Client: The target is a bacterial DUF302 domain-containing protein: MEVAQDIVKKIFTGINFKDILNDLIKEIEMRNYMITRISNIDNILDRSNSGTGTDVKFRYYKIVEFCNLESCSQIISSNLLAGVFMPVKFVVYQPAGEDQIFISFLRPTAFARLFNSKKMIRIAKILEQDMHEVLEEIIF

The starting design is a 63-residue minibinder: LSEEEEREIERLRREINRLMDEAVALWRRLRASRSGEERARIMREINEVLEEIKEVRAELRAV

Folding the sequences together gives this model.
Amino acid sequence: MEVAQDIVKKIFTGINFKDILNDLIKEIEMRNYMITRISNIDNILDRSNSGTGTDVKFRYYKIVEFCNLESCSQIISSNLLAGVFMPVKFVVYQPAGEDQIFISFLRPTAFARLFNSKKMIRIAKILEQDMHEVLEEIIF
Amino acid sequence: LSEEEEREIERLRREINRLMDEAVALWRRLRASRSGEERARIMREINEVLEEIKEVRAELRAV
Repeated sequence: MEVAQDIVKKIFTGINFKDILNDLIKEIEMRNYMITRISNIDNILDRSNSGTGTDVKFRYYKIVEFCNLESCSQIISSNLLAGVFMPVKFVVYQPAGEDQIFISFLRPTAFARLFNSKKMIRIAKILEQDMHEVLEEIIF
Repeated sequence: LSEEEEREIERLRREINRLMDEAVALWRRLRASRSGEERARIMREINEVLEEIKEVRAELRAV
């Protein structure tokens, strides 16, 4: 399995991290999704960085989890094990020493294939299209 | 880009941003609403805002 086929990645330049994160959140929420959690991985590592003494690979790294009642409920109801992959998420990061910002996600259709459910695949396609549109509409 | 085009782009971006904030606020109101009549009104408002966003985005792409 090639990672590039199942993981979508988009590169942004000319916009600071705070602004792209805010734009991402608005694009998600205006489509009737709720942000369920933002994990500030950069903050966790920053608090412990004195103990590592090693190169930090990123300046910023955040995970934005989100869902809506319809897609999350229907996917998990199709197979309770799908909760391993839900809620869906964007990973937003800026590598150390770089101006580029990356936003990536695992395609919902990639994990839906594990469950042999045509219904889950149909719902996953809709969710995946929304995730593509979110990234396409962010204006740098 | 000319200065005029840059000002128009910035104006359209601000309008899109305002409309997106409005849509988010309306979705939050809908989730908190208990009245069927109120929910229907909020849904109509959401649809109008979403259509307006589409229109302003089309205008921005044409600049």

How does it sit on the target?

Consultant: All structures and binding effects here are computed, and none is tested by experiment. Two binder helices gather Met20, Val24, Trp27 and Ile53 around the target's Met30. Salt bridges flank this patch: binder Asp21 to target Lys26, binder Arg28 to target Glu29, and binder Arg57 and Arg61 to target Glu137. This design is our initial reference, the one to beat.

Client: Binder Ile16 has no steady target contact, while Val24 rests against target Glu29 and Met30. What do Ile16Met and Val24Arg together do to affinity?

Consultant: They sharply reduce predicted affinity, leaving no reliable binding pose. A long, charged arginine may fit poorly beside target Met30, but either substitution could be responsible.

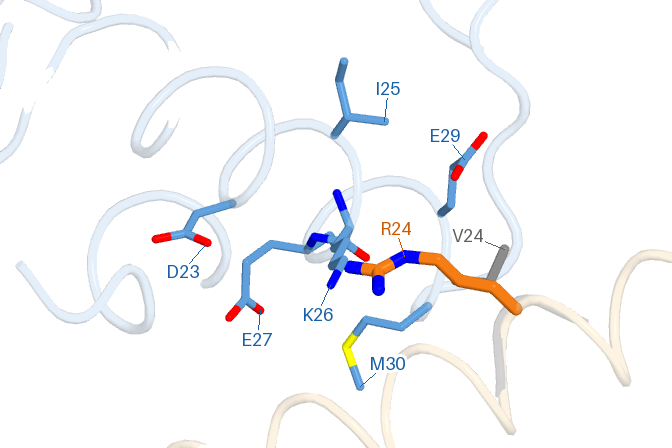
Val24Arg overlaid on the reference pose near target Lys26, Glu29 and Met30, with the old side chain gray, the new one orange and target residues blue. Throughout, dashed lines are the polar contacts of just the one model drawn; the text follows the consensus of the predictions, so the two can differ.

Client: Binder Arg13 hydrogen-bonds to the backbone of target Phe140. What happens with Arg13Ala?

Consultant: Predicted affinity falls steeply, and the binder's placement becomes uncertain. Alanine's side chain cannot donate that hydrogen bond, which suggests the arginine anchors the target's tail.

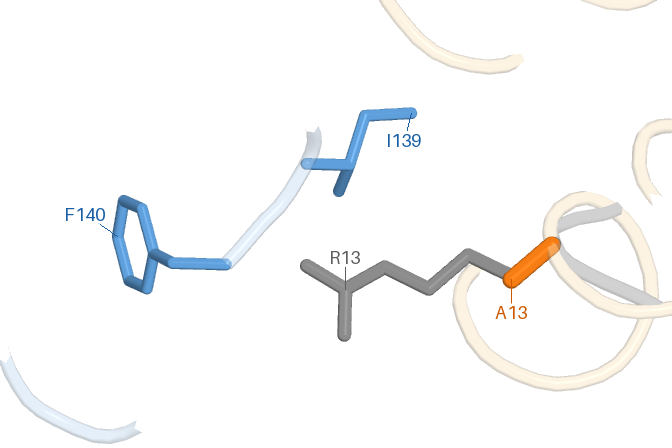
Arg13Ala overlaid on the reference pose beside target Ile139 and Phe140.

Client: Binder Arg57 bridges target Glu27 and Glu137, close to the target's positive Arg31. What's the verdict on Arg57Met?

Consultant: Unfavorable: much weaker modelled binding, with no dependable pose. Methionine is long but neutral, so the two glutamates probably miss their positive partner.

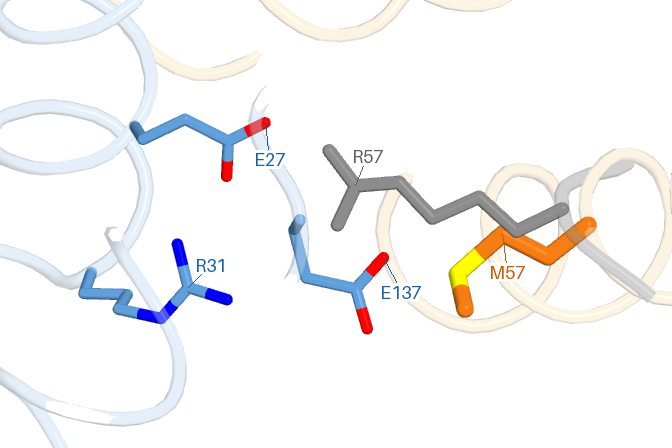
Arg57Met overlaid on the reference pose among target Glu27, Arg31 and Glu137.

Client: If we make Arg57Lys between those same glutamates, do we lose affinity?

Consultant: No, we gain a great deal in the prediction, and this becomes the reference. Lysine keeps both salt bridges, still near target Arg31, and adds a hydrogen bond to the target's Glu137 backbone and contact with its Ile139. Binder Arg13 now engages target Asp23 and the Ile139 backbone, and binder Arg61 also meets Ile139. The shorter cation may let the target's tail settle more snugly.

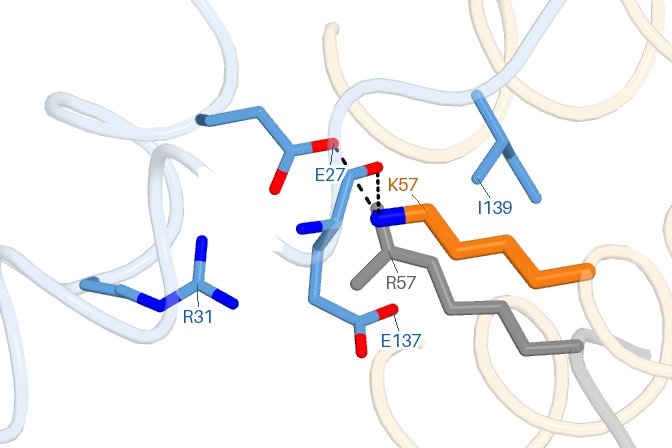
Arg57Lys with target Glu27, Arg31, Glu137 and Ile139.

Client: Binder Asp21 pairs with target Lys26, and binder Ile53 touches target Met30. Do Asp21Asn and Ile53Leu hold the target more firmly?

Consultant: No, less firmly, as modelled. Leucine still touches the methionine, while asparagine lies against the lysine and hydrogen-bonds to it. Losing the charge pair is a plausible cost, though leucine's different shape could also matter.

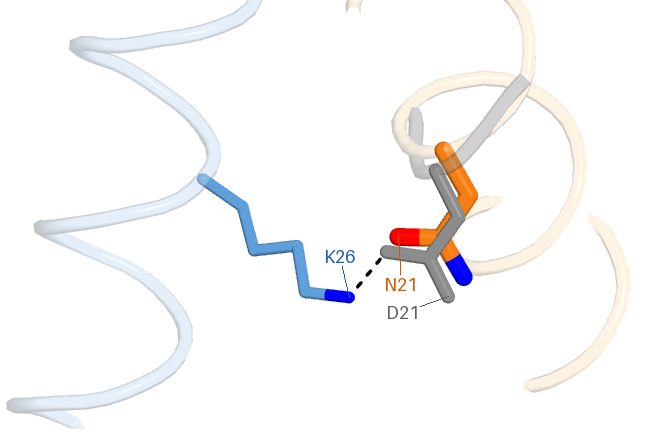
Asp21Asn beside target Lys26.

Client: Binder Arg13 contacts target Asp23, Ile139 and Phe140, and binder Met20 lies on target Lys26 and Met30. Which binds more tightly, the reference or Arg13Tyr with Met20Ala?

Consultant: The reference, by a wide predicted margin. The variant has no trustworthy pose. Tyrosine removes a charge and alanine removes nonpolar bulk, so both may contribute.

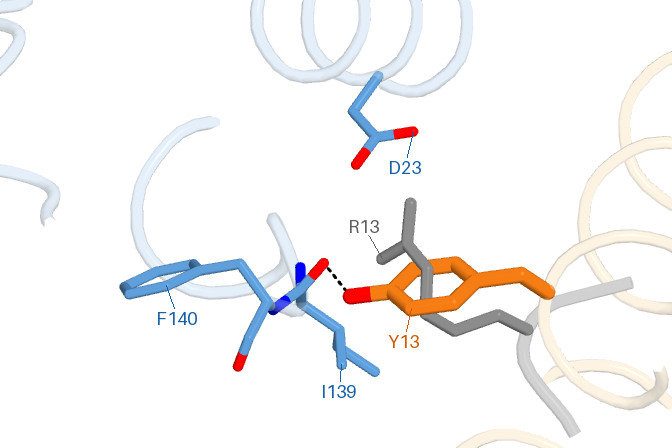
Arg13Tyr with target Asp23, Ile139 and Phe140.

Client: Binder Leu50 only grazes target Met30. What does Leu50Lys do to affinity?

Consultant: It leaves computed affinity about the same, so the reference stands. Lysine brushes that methionine just as lightly, and its charge can probably stay in water.

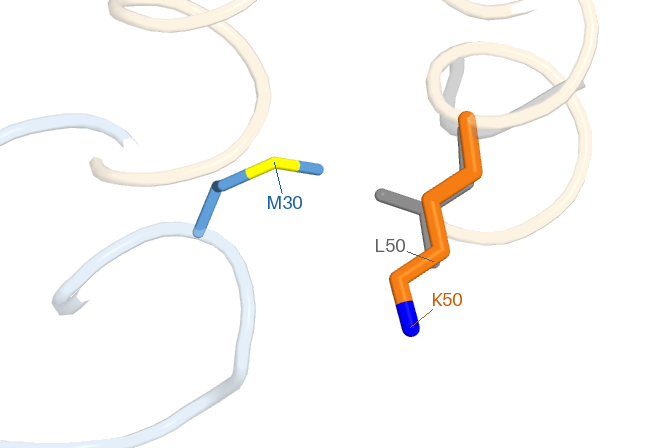
Leu50Lys near target Met30.

Client: Binder Leu60 and Arg61 both touch target Ile139, and the arginine pairs with target Glu137. What happens with Leu60Val plus Arg61Met?

Consultant: Expected affinity falls a long way. Valine keeps its contact, but methionine has no steady partner, and binder Arg28 loses its bridge to target Glu29. The missing salt bridges may explain the drop, though the substitutions aren't separated here.

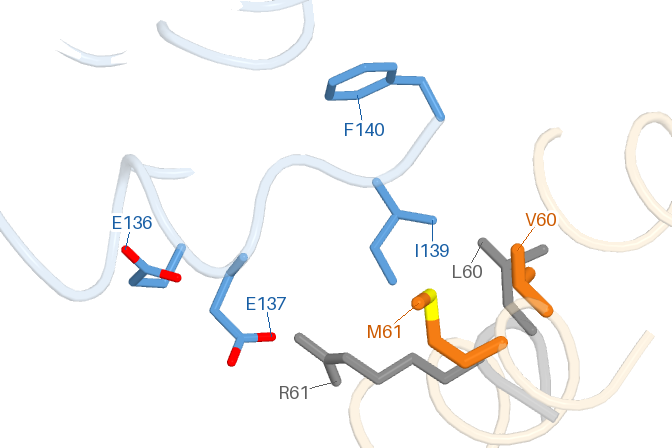
Leu60Val and Arg61Met near target Glu136, Glu137, Ile139 and Phe140.

Client: What's the verdict on replacing only that arginine, with Arg61Val?

Consultant: Unfavorable: far weaker predicted binding. Valine still reaches target Ile139 but cannot pair with target Glu137. Nonpolar contact alone seems insufficient here.

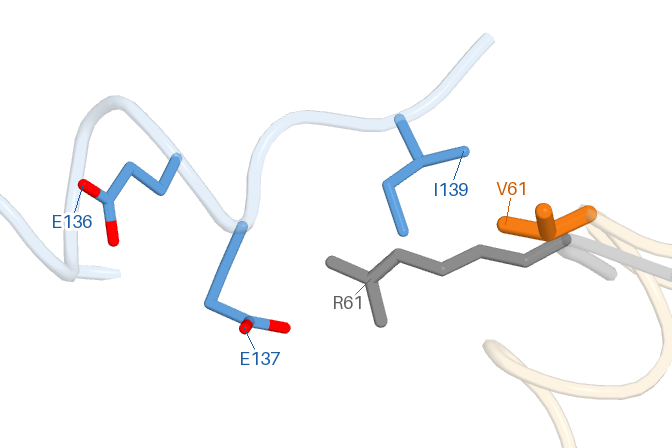
Arg61Val with target Glu136, Glu137 and Ile139.

Client: Binder Val24 sits on target Glu29 and Met30, while binder Leu30 has no lasting target contact. Do we lose affinity with Val24Ile and Leu30Tyr?

Consultant: No, we are predicted to gain it, and both join Lys57 in the reference. Isoleucine keeps valine's contacts and also reaches target Lys26, while tyrosine makes no steady contact. The extra carbon at position 24 may fill spare room, but an indirect contribution from tyrosine remains possible.

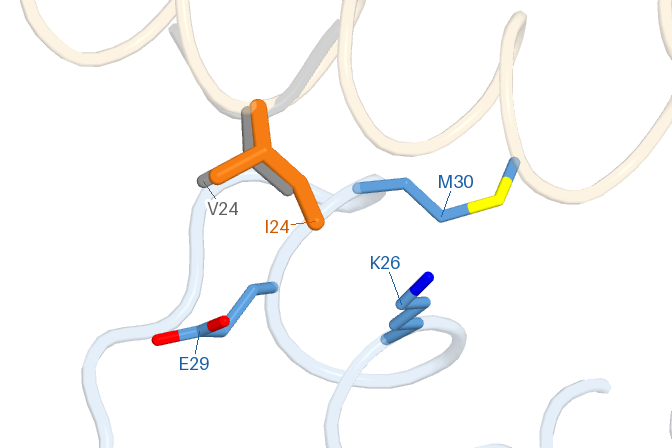
Val24Ile against target Lys26, Glu29 and Met30.

Client: Binder Arg13 still holds the target's Asp23 and tail, and binder Asn17 skims target Asp23 and Lys26. Do Arg13Ala and Asn17Ala give a firmer grip?

Consultant: No, a far looser one is predicted, without a convincing pose. Arg13Ala was damaging alone, so it probably suffices to explain this, and we learn little about Asn17.

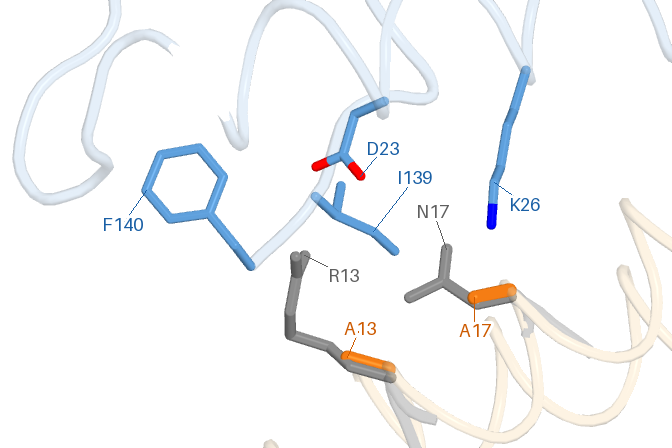
Arg13Ala and Asn17Ala overlaid on the reference pose near target Asp23, Lys26, Ile139 and Phe140.

Client: Binder Met20 nestles against target Lys26, Glu27 and Met30. Which binds more tightly, Met20Phe or the reference?

Consultant: The reference, by a large computed margin. Phenylalanine touches the same residues, while binder Arg61 loses a hydrogen bond to the backbone of target Glu136. The local contacts don't explain the drop; perhaps the rigid ring shifts how the helices sit.

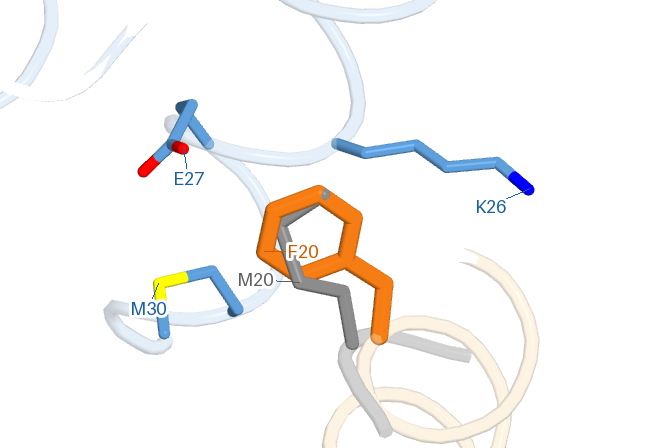
Met20Phe against target Lys26, Glu27 and Met30.

Client: What do Arg13Lys and Ile53Thr do, given the arginine's hold on the target's Asp23 and tail, and the isoleucine's on target Met30?

Consultant: They reduce predicted affinity. Lysine finds no steady partner, threonine scarcely reaches the methionine, and binder Arg61 loses its backbone bond. Position 13 may need arginine's reach and broad hydrogen-bonding head as well as its charge, although the smaller, polar threonine could share the blame.

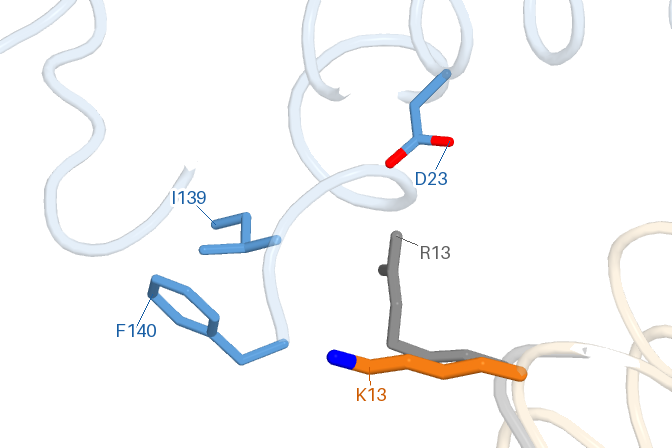
Arg13Lys near target Asp23, Ile139 and Phe140.

Client: Binder Ile24 touches target Lys26, Glu29 and Met30. Binder Trp27 covers target Met30 and Asn32 and hydrogen-bonds to that methionine's backbone. What happens with Ile24Trp and Trp27His?

Consultant: Modelled affinity falls sharply, and no pose is well supported. Tryptophan may crowd position 24 while histidine underfills position 27, but their effects can't be told apart.

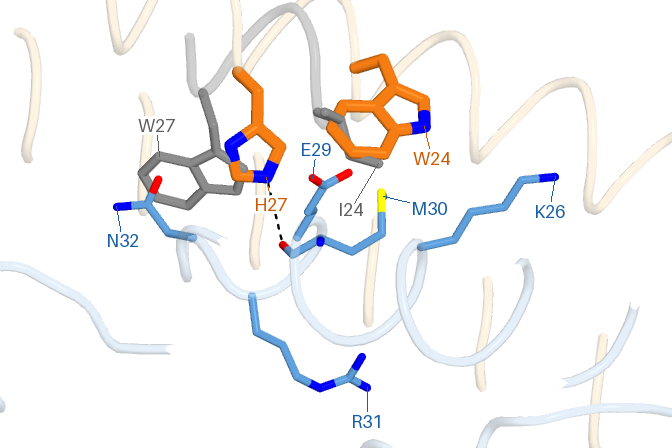
Ile24Trp and Trp27His near target Lys26, Glu29, Met30 and Asn32.

Client: Back at binder Met20, against target Lys26, Glu27 and Met30, what's the verdict on Met20Leu?

Consultant: Indifferent: no real change in predicted binding, so methionine stays. Leucine keeps target Lys26 and Met30 but not Glu27, and binder Ile53 slips off target Met30. The site seems to accept a medium aliphatic chain more readily than an aromatic ring.

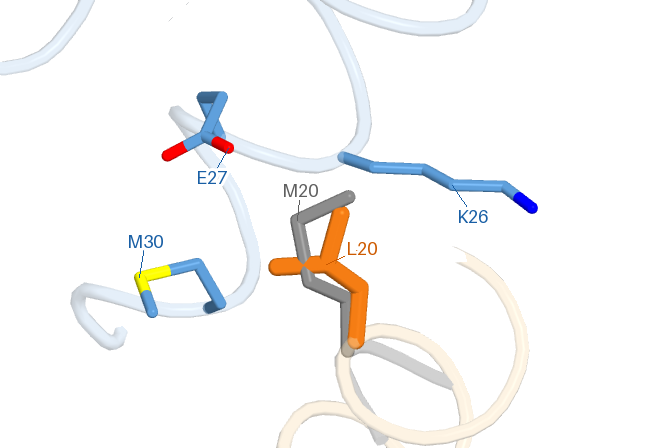
Met20Leu with target Lys26, Glu27 and Met30.

Client: Binder Glu4 makes no steady target contact. Do we lose affinity with Glu4Ala?

Consultant: No, expected affinity is about the same, and the reference is unchanged. Alanine makes no steady contact either, as suits a position away from the interface.

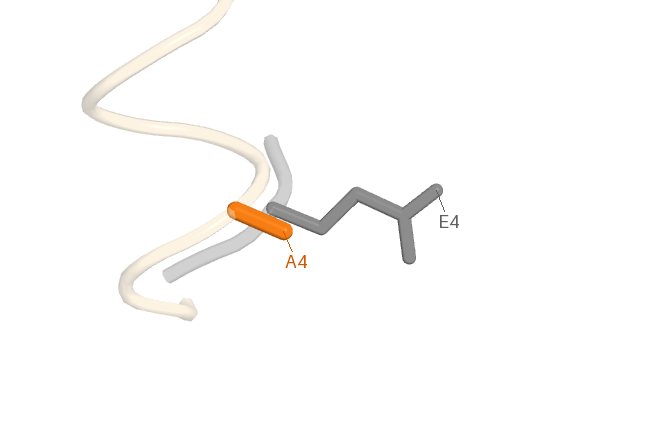
Glu4Ala, with no target residue close enough to draw.

Client: Binder Asn17 lightly touches target Asp23 and Lys26, and binder Trp27 lies over target Met30 and Asn32. Do Asn17Asp and Trp27Gln bind the target more firmly?

Consultant: No, much less firmly in the prediction. Aspartate gains a salt bridge to target Lys26 but sits near the negative target Asp23. Glutamine keeps tryptophan's partners, while binder Arg61 loses its backbone bond. Charge repulsion, the missing ring or both may be responsible.

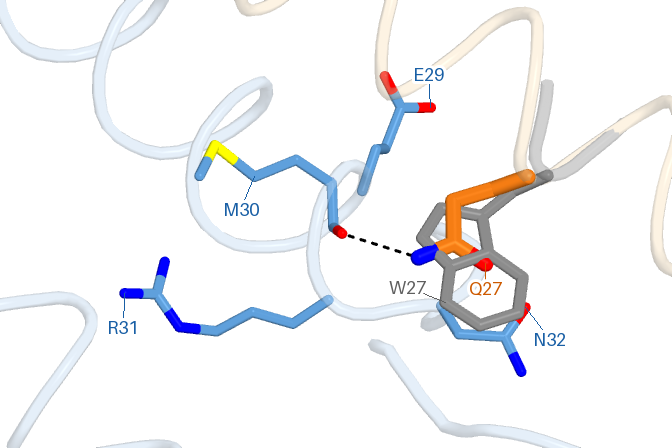
Trp27Gln with target Glu29, Met30, Arg31 and Asn32.

Client: Compare Trp27Gln alone, at that same patch, with the reference. Which binds more tightly?

Consultant: The reference is predicted to, by far. Glutamine keeps the hydrogen bond to target Met30's backbone and touches target Asn32, but no longer lies against the methionine. Binder Arg61 again loses its backbone bond. Both glutamine designs fare badly, suggesting that a hydrogen bond cannot replace tryptophan's broad surface.

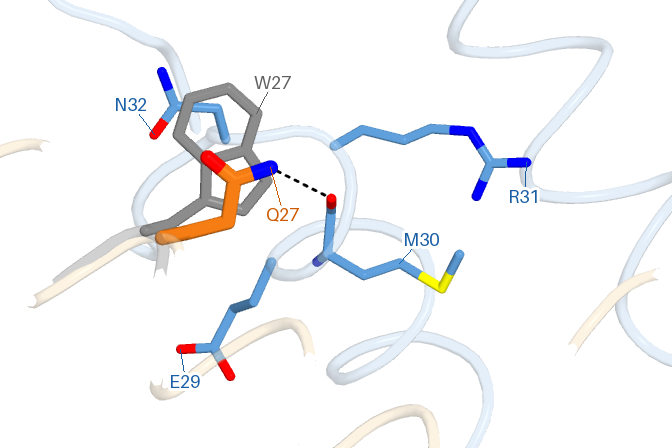
Trp27Gln near target Glu29, Met30, Arg31 and Asn32.

Client: Which design is best overall?

Consultant: The one carrying Val24Ile, Leu30Tyr and Arg57Lys. It has a confidently modelled interface and is predicted to bind far better than the start: LSEEEEREIERLRREINRLMDEAIALWRRYRASRSGEERARIMREINEVLEEIKEVKAELRAV

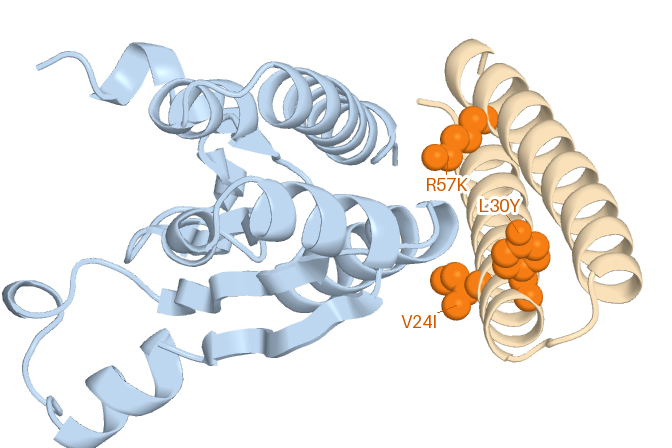
The final complex, with the target pale blue, the binder pale orange and side chains that differ from the start as orange spheres.

Client: So what does this target want from a binder?

Consultant: The predictions favor a well-fitted nonpolar cluster around target Met30. On the binder, that means tryptophan at 27, methionine or leucine at 20, and isoleucine at 24 and 53, though the evidence for those last two comes from paired substitutions.

Around it, they favor matched charges: binder Arg13 for the target's Asp23 and tail, binder Lys57 between target Glu27 and Glu137, binder Arg61 for target Glu137, and probably binder Asp21 for target Lys26. Lysine and arginine are not interchangeable, since lysine does better at 57 while arginine appears preferable at 13.

Binder positions 4 and 50 tolerate the changes tried. The predictions argue against removing the positive charge at 13, 57 or 61, putting phenylalanine at 20, shrinking Trp27 and, less certainly, placing a very large side chain at 24.